Client: How does a minibinder cover a surface where nonpolar patches lie among charged side chains and exposed backbone, groups that are costly to bury without a partner? My target is 5,6,7,8-tetrahydromethanopterin hydro-lyase from Pseudomonadota.

Target sequence: MQIINRVMVGESLVGEGNEVAHIDLLIGPRGSAVETAFCNALTNNKDGFTSVLAVIEPNLPCKPNTVMYNKVTIRGSGQAMQLFGPAQSGIAKAVRDCVAEGVIPLEEADNLFICVGVFIHWQARDDSRIHDYNYQATKEAIQRAVTGRPTAAEILSLKS

Starting binder: DSAFERIIRRAEEAVAAGKPGADNQDSLTVEEAIDILGHISYTRLKKKLKEHRDKGLLKLSDEEIEELASEVAKRMVEVFKALRKAQ

Structure prediction before any mutation:
Amino acid sequence: MQIINRVMVGESLVGEGNEVAHIDLLIGPRGSAVETAFCNALTNNKDGFTSVLAVIEPNLPCKPNTVMYNKVTIRGSGQAMQLFGPAQSGIAKAVRDCVAEGVIPLEEADNLFICVGVFIHWQARDDSRIHDYNYQATKEAIQRAVTGRPTAAEILSLKS
Amino acid sequence: DSAFERIIRRAEEAVAAGKPGADNQDSLTVEEAIDILGHISYTRLKKKLKEHRDKGLLKLSDEEIEELASEVAKRMVEVFKALRKAQ
């Protein structure tokens, strides 16, 4: 069982076309820089980005506590609705399922925080694909964070 | 020696020693890990967008791909550092 006792980072890119999901993810325990970023995202109103608490249902936040923010400038209500709706839903369910599957230890879920950068292409239109790709990307990003990715081989691929 | 260059050198050493799967996150400060995440995000998104364009799945210019990949890579780093310091 992986112990999440420091800030860990993960990334994943899933899907095709305009609905492609790109997730950058930070996870860390209470007392870490991730908790600070999470709390400040919920209390600060800064031009140029939007933060959203991830929820399974309107009154049921996912655990670990997860805040999302847009990685690209929101150009209109369509992207905003896709962020708040299908992307948020996919991310929340991925976090829930990572706990259920043991990727995130159940006993740590209440003491961890997640910050998630979410990409929505301005021409994306298929909400179901947005949901599914963000679900898959978030699960993959969490798995990579807790398993110490990227590997040496992956890092060297950045040189090309 | 920048943090990125040090991390690349360690990865080269690991591969040369027959350990291409070696984990590199344990040797990073939080700030280094976030900066590496930005480089990974830029590289992967840029390659994916070009791949999708070549397959006809997207219509983006080279300039649009560069702008998008750059914005995505920098946003995570900028937001995390700003939120951390917002107190």

Consultant: All structures and binding effects here are computed, and none is measured. The binder's first helix lies against the target's C-terminal helix, while its second and third cross the target's strands and loops. Each design is compared with the template, the best binder so far.

Client: What about valine in place of Ile34, with glutamate in place of Arg44?

Consultant: Predicted affinity is lower. Binder Ile34 only grazes target Leu26, whereas Arg44 forms a salt bridge with target Glu11. Reversing that charge could cause repulsion, but this design cannot be placed reliably, so its contacts are unknown.

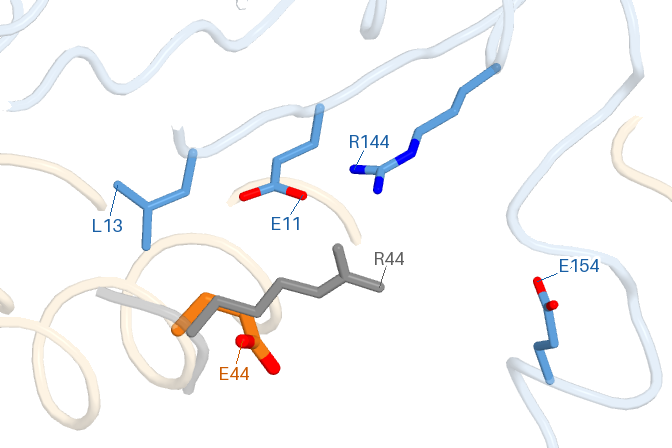
Glutamate in place of Arg44 near target Glu11 and Arg144, with the old side chain gray, the new one orange and target residues blue. These views use one predicted model apiece and draw its polar contacts as dashes; the discussion ignores those that don't recur across predictions.

Client: And glutamate in place of Val30, with aspartate in place of His52?

Consultant: Predicted affinity is much higher, and this becomes the template. Glu30 touches target Val7, as valine does. Asp52 keeps histidine's contact with target Glu16 and its hydrogen bond to the Gly17 backbone, but loses Val20. Elsewhere, the binder gains contacts with target Met8, Glu16 and His121. These modest changes explain neither the size of the gain nor which substitution supplies it.

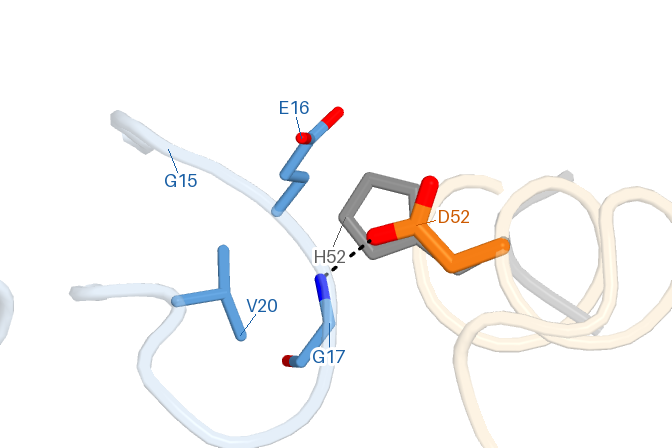
Aspartate in place of His52, near target Glu16, Gly17 and Val20.

Client: Tyrosine in place of Arg44, with asparagine in place of Asp52?

Consultant: That pair is predicted to be very damaging. Tyr44 still touches target Glu11 but has no charge for a salt bridge. Asn52 stays against target Glu16 but loses the hydrogen bond to Gly17. Either loss could matter.

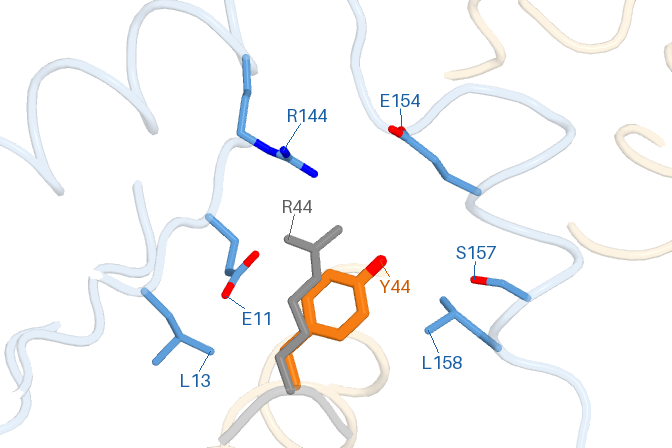
Tyrosine in place of Arg44, near target Glu11, Leu13 and Arg144.

Client: How about proline in place of Leu37 and glutamate in place of Leu57?

Consultant: Predicted affinity is far lower. Leu37 spans target Val9, Glu11 and Asp24; proline reaches only Val9 and, lacking an amide hydrogen, may distort the second helix. Meanwhile, Leu57's contact with target Glu16 gives way to a close approach of like charges.

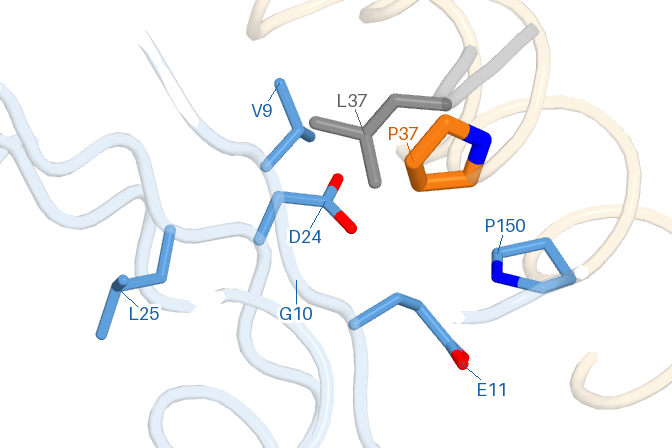
Proline in place of Leu37, near target Val9, Glu11 and Asp24.

Client: What if tyrosine in place of Arg44 comes with isoleucine in place of Leu45?

Consultant: This is predicted to be severely damaging. Tyrosine adds contact with target Leu158 but forfeits the Glu11 salt bridge, while binder position 45 trades target Phe119 for His22. The result suggests that arginine's charge matters, although no design changes it alone.

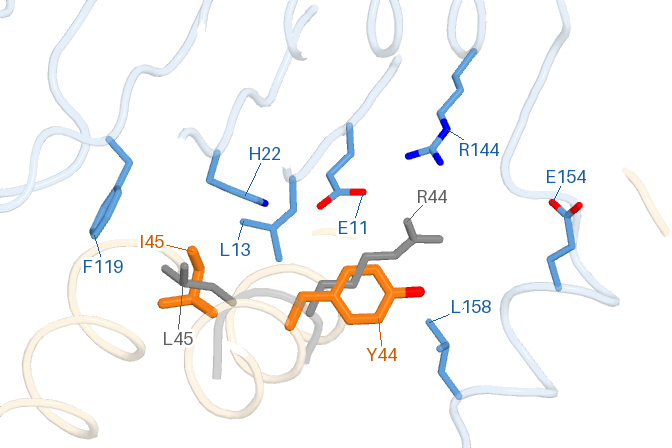
Tyrosine in place of Arg44 and isoleucine in place of Leu45, near target Glu11, His22, Phe119 and Leu158.

Client: Asparagine in place of Gln25, with tyrosine in place of Ser41?

Consultant: Predicted affinity is much lower. In the template, Gln25 hydrogen-bonds to the target backbone at Val9 and Arg149, and Ser41 to target Asp24. Asparagine may fall short, or tyrosine may crowd the interface, but there is no dependable bound structure to check against.

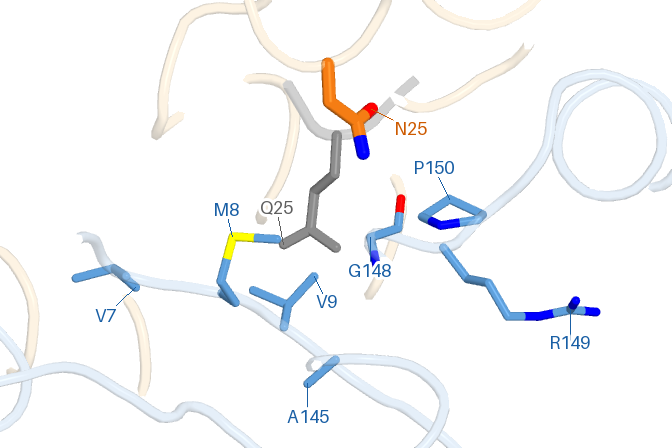
Asparagine in place of Gln25, overlaid on the template's pose near target Val9, Gly148 and Arg149.

Client: And alanine in place of Asp23, with glycine in place of Leu83?

Consultant: Together they are predicted to be advantageous, and both carry forward. Ala23 only brushes target Gly148, which aspartate rests against. Gly83 gives up leucine's packing against target Ala37, Asn40, Ala41 and Phe49, leaving faint contacts. Elsewhere, binder Glu30 gains a hydrogen bond to the target's Val7 backbone, and binder Ile34 meets target Val9. The binder may settle differently, since the local losses do not explain the gain.

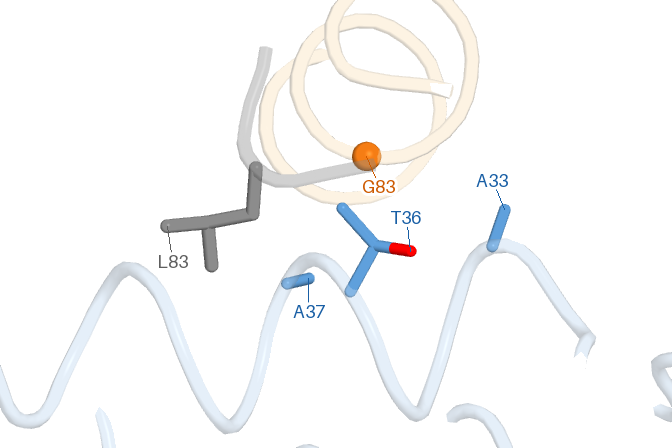
Glycine in place of Leu83, with the old binder overlaid on the new pose near target Ala33, Thr36 and Ala37.

Client: What of tyrosine in place of Ala23 and aspartate in place of Met76?

Consultant: Predicted affinity is lower. Tyr23 reaches target Ala152 and Ile155. However, Met76 lies across the target's strands at Asp24, Leu26 and Tyr69, and aspartate loses Leu26 while bringing a negative charge beside Asp24. That probably outweighs its new hydrogen bond to Tyr69.

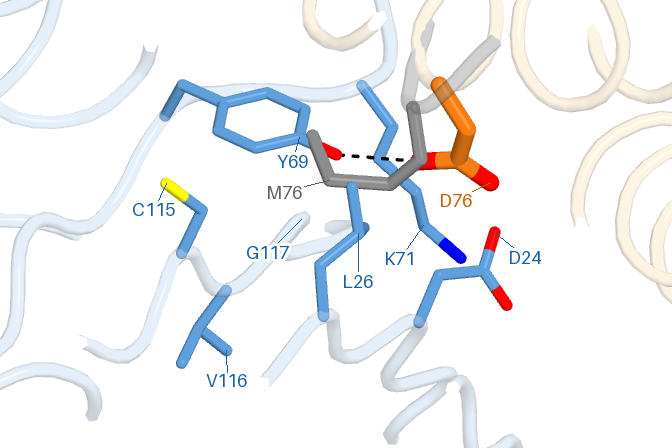
Aspartate in place of Met76, near target Asp24, Leu26 and Tyr69.

Client: Threonine in place of the binder's Arg75, on its own?

Consultant: It is predicted to be tolerated, with affinity about unchanged, so the template stays. Threonine keeps contact with target Lys71 but loses Phe49 and a hydrogen bond to the Asn70 backbone. Those contacts may be dispensable, or offset by a new salt bridge from binder Glu67 to the target's own Arg75.

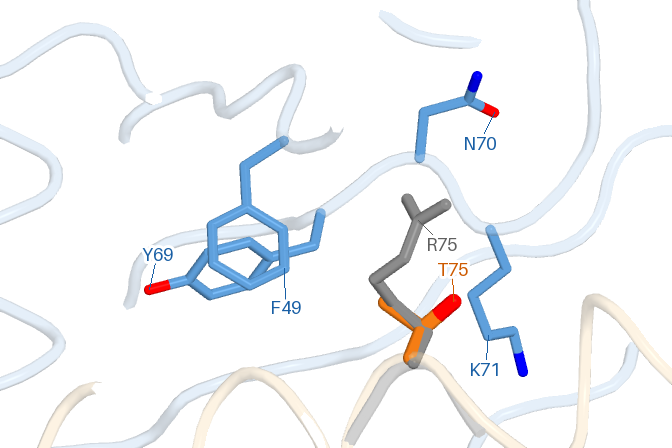
Threonine in place of binder Arg75, near target Phe49, Asn70 and Lys71.

Client: And phenylalanine in place of Ser27?

Consultant: Predicted affinity is higher, making this the template. Serine, in a binder loop, has no lasting target contact, whereas the ring lies against target Thr151, Ala152 and Ile155. Burying that largely nonpolar patch plausibly supplies the benefit. The loop's bonding also shifts: binder Asn24 gains hydrogen bonds to the target backbone from Gly148 to Pro150, while binder Gln25 releases target Val9.

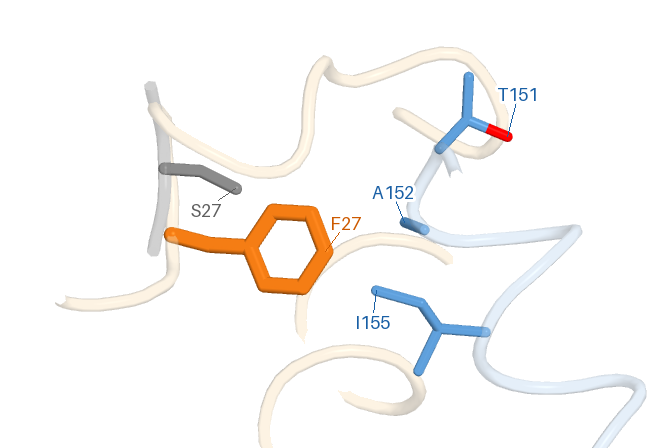
Phenylalanine in place of Ser27, near target Thr151, Ala152 and Ile155.

Client: Methionine in place of both Leu28 and Ala86?

Consultant: The pair is predicted to be damaging. Met28 keeps the backbone hydrogen bond to target Arg6, and Met86 meets target Thr36 and Asn40 more fully than alanine does. Binder Glu30 loses its packing against Arg6, but the contacts offer no clear explanation.

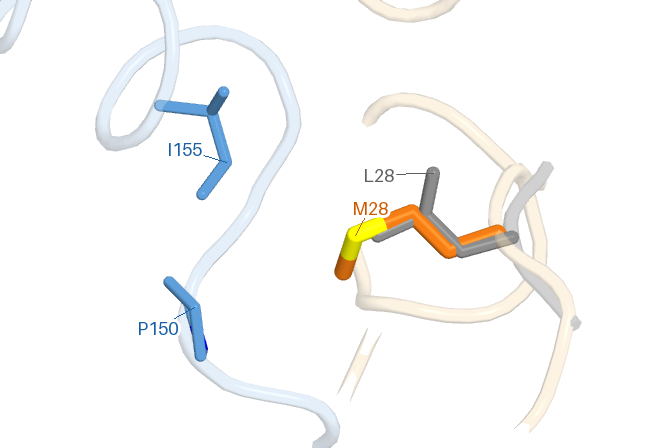
Methionine in place of Leu28, near target Pro150 and Ile155.

Client: What about methionine in place of Leu28 with tryptophan in place of Gln87?

Consultant: Again, predicted affinity is lower. Met28 adds contact with target Ile155. Trp87 hydrogen-bonds to target Thr36, but loses glutamine's bond to the target's Gly31 backbone and its packing against Ala33 and Thr36. Both designs share Met28, which casts suspicion on it without isolating it.

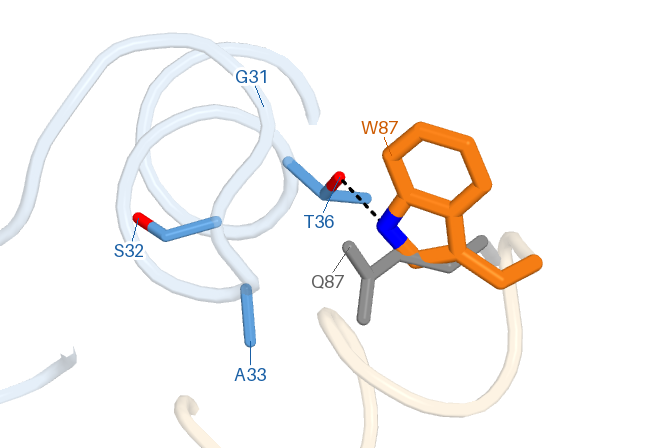
Tryptophan in place of Gln87, near target Gly31, Ala33 and Thr36.

Client: Threonine in place of Leu57, with tryptophan in place of Gly83?

Consultant: This design has lower predicted affinity. Thr57 loses leucine's contact with target Glu16. Tryptophan covers much more than glycine, including target Ala37, Ala41, Ser51 and Tyr69, yet binder Ile34 and Ile36 lose target Val9 and Ile155, respectively. The bulky ring may shift the binder, or the cost may come from losing Leu57.

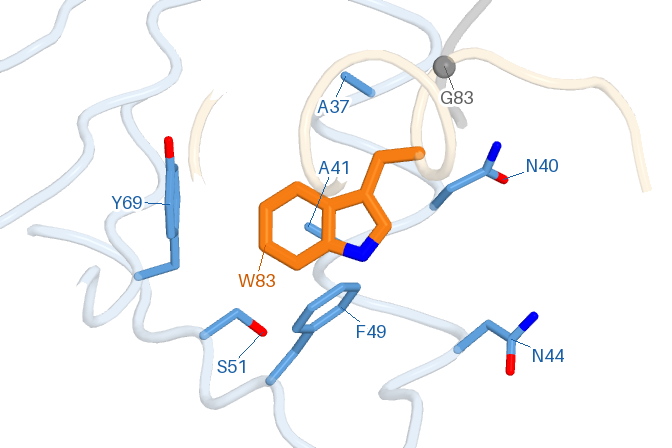
Tryptophan in place of Gly83, near target Ala37, Ala41, Ser51 and Tyr69.

Client: How do phenylalanine in place of Leu68 and aspartate in place of Phe80 fare?

Consultant: They are predicted to be tolerated, with no clear change, and neither carries forward. Phe68 keeps leucine's contacts with target Val72, Phe119 and Trp122 and adds His121. Asp80 largely gives up the ring's contacts with target Val7, Leu26 and Ala33. A gain may cancel a loss, or both effects may be small.

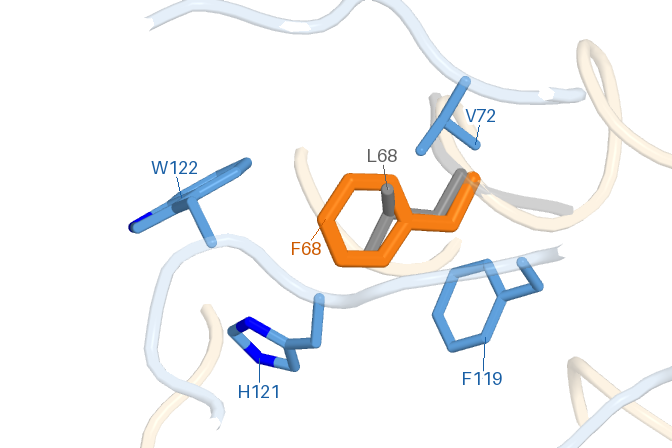
Phenylalanine in place of Leu68, near target Val72, Phe119, His121 and Trp122.

Client: And alanine in place of Ile8, with glycine in place of Lys59?

Consultant: Predicted affinity is lower. Ile8 fits against target Ile155, Leu156 and Lys159, whereas alanine reaches only Lys159. Binder position 59 scarcely meets target Gln123 with either residue. Lost hydrophobic contact is a likely cause, though glycine could also loosen the loop.

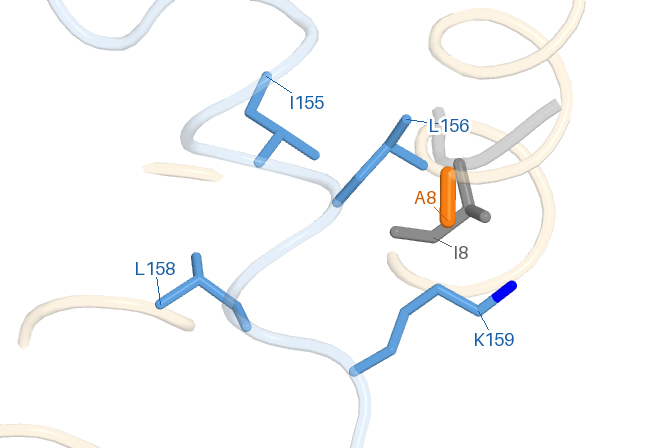
Alanine in place of Ile8, near target Ile155, Leu156 and Lys159.

Client: Which design is best overall?

Consultant: The template carrying Ala23, Phe27, Glu30, Asp52 and Gly83. Its predicted affinity is far higher than the starting binder's, and its interface is confidently modelled.

Its sequence: DSAFERIIRRAEEAVAAGKPGAANQDFLTEEEAIDILGHISYTRLKKKLKEDRDKGLLKLSDEEIEELASEVAKRMVEVFKAGRKAQ

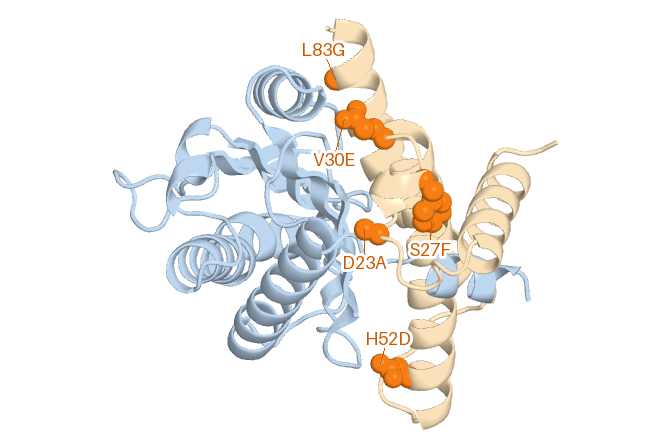
The whole final complex, with the target pale blue, the binder pale orange and side chains that differ from the start as orange spheres.

Client: So what does this target want from a binder?

Consultant: The predictions favor nonpolar cover for the target's C-terminal helix around Ala152, Ile155 and Leu156, supplied by binder Ile8, Ala11, Val15 and Phe27. Only Phe27 has its benefit isolated. Across the target's strands they favor hydrophobic side chains at binder positions 37 and 76, and a positive Arg44 opposite target Glu11. Leucine or phenylalanine at binder position 68 suits target Phe119 and Trp122.

They also favor the binder pairs Glu30 with Asp52, both hydrogen-bonded to target backbone, and Ala23 with Gly83, both small. Although paired substitutions leave individual blame uncertain, the predictions argue against proline in the second helix and against acids at binder positions 44, 57 and 76, which face target carboxylates. Extra bulk near the binder's C terminus also warrants caution, since more contact there need not mean higher predicted affinity.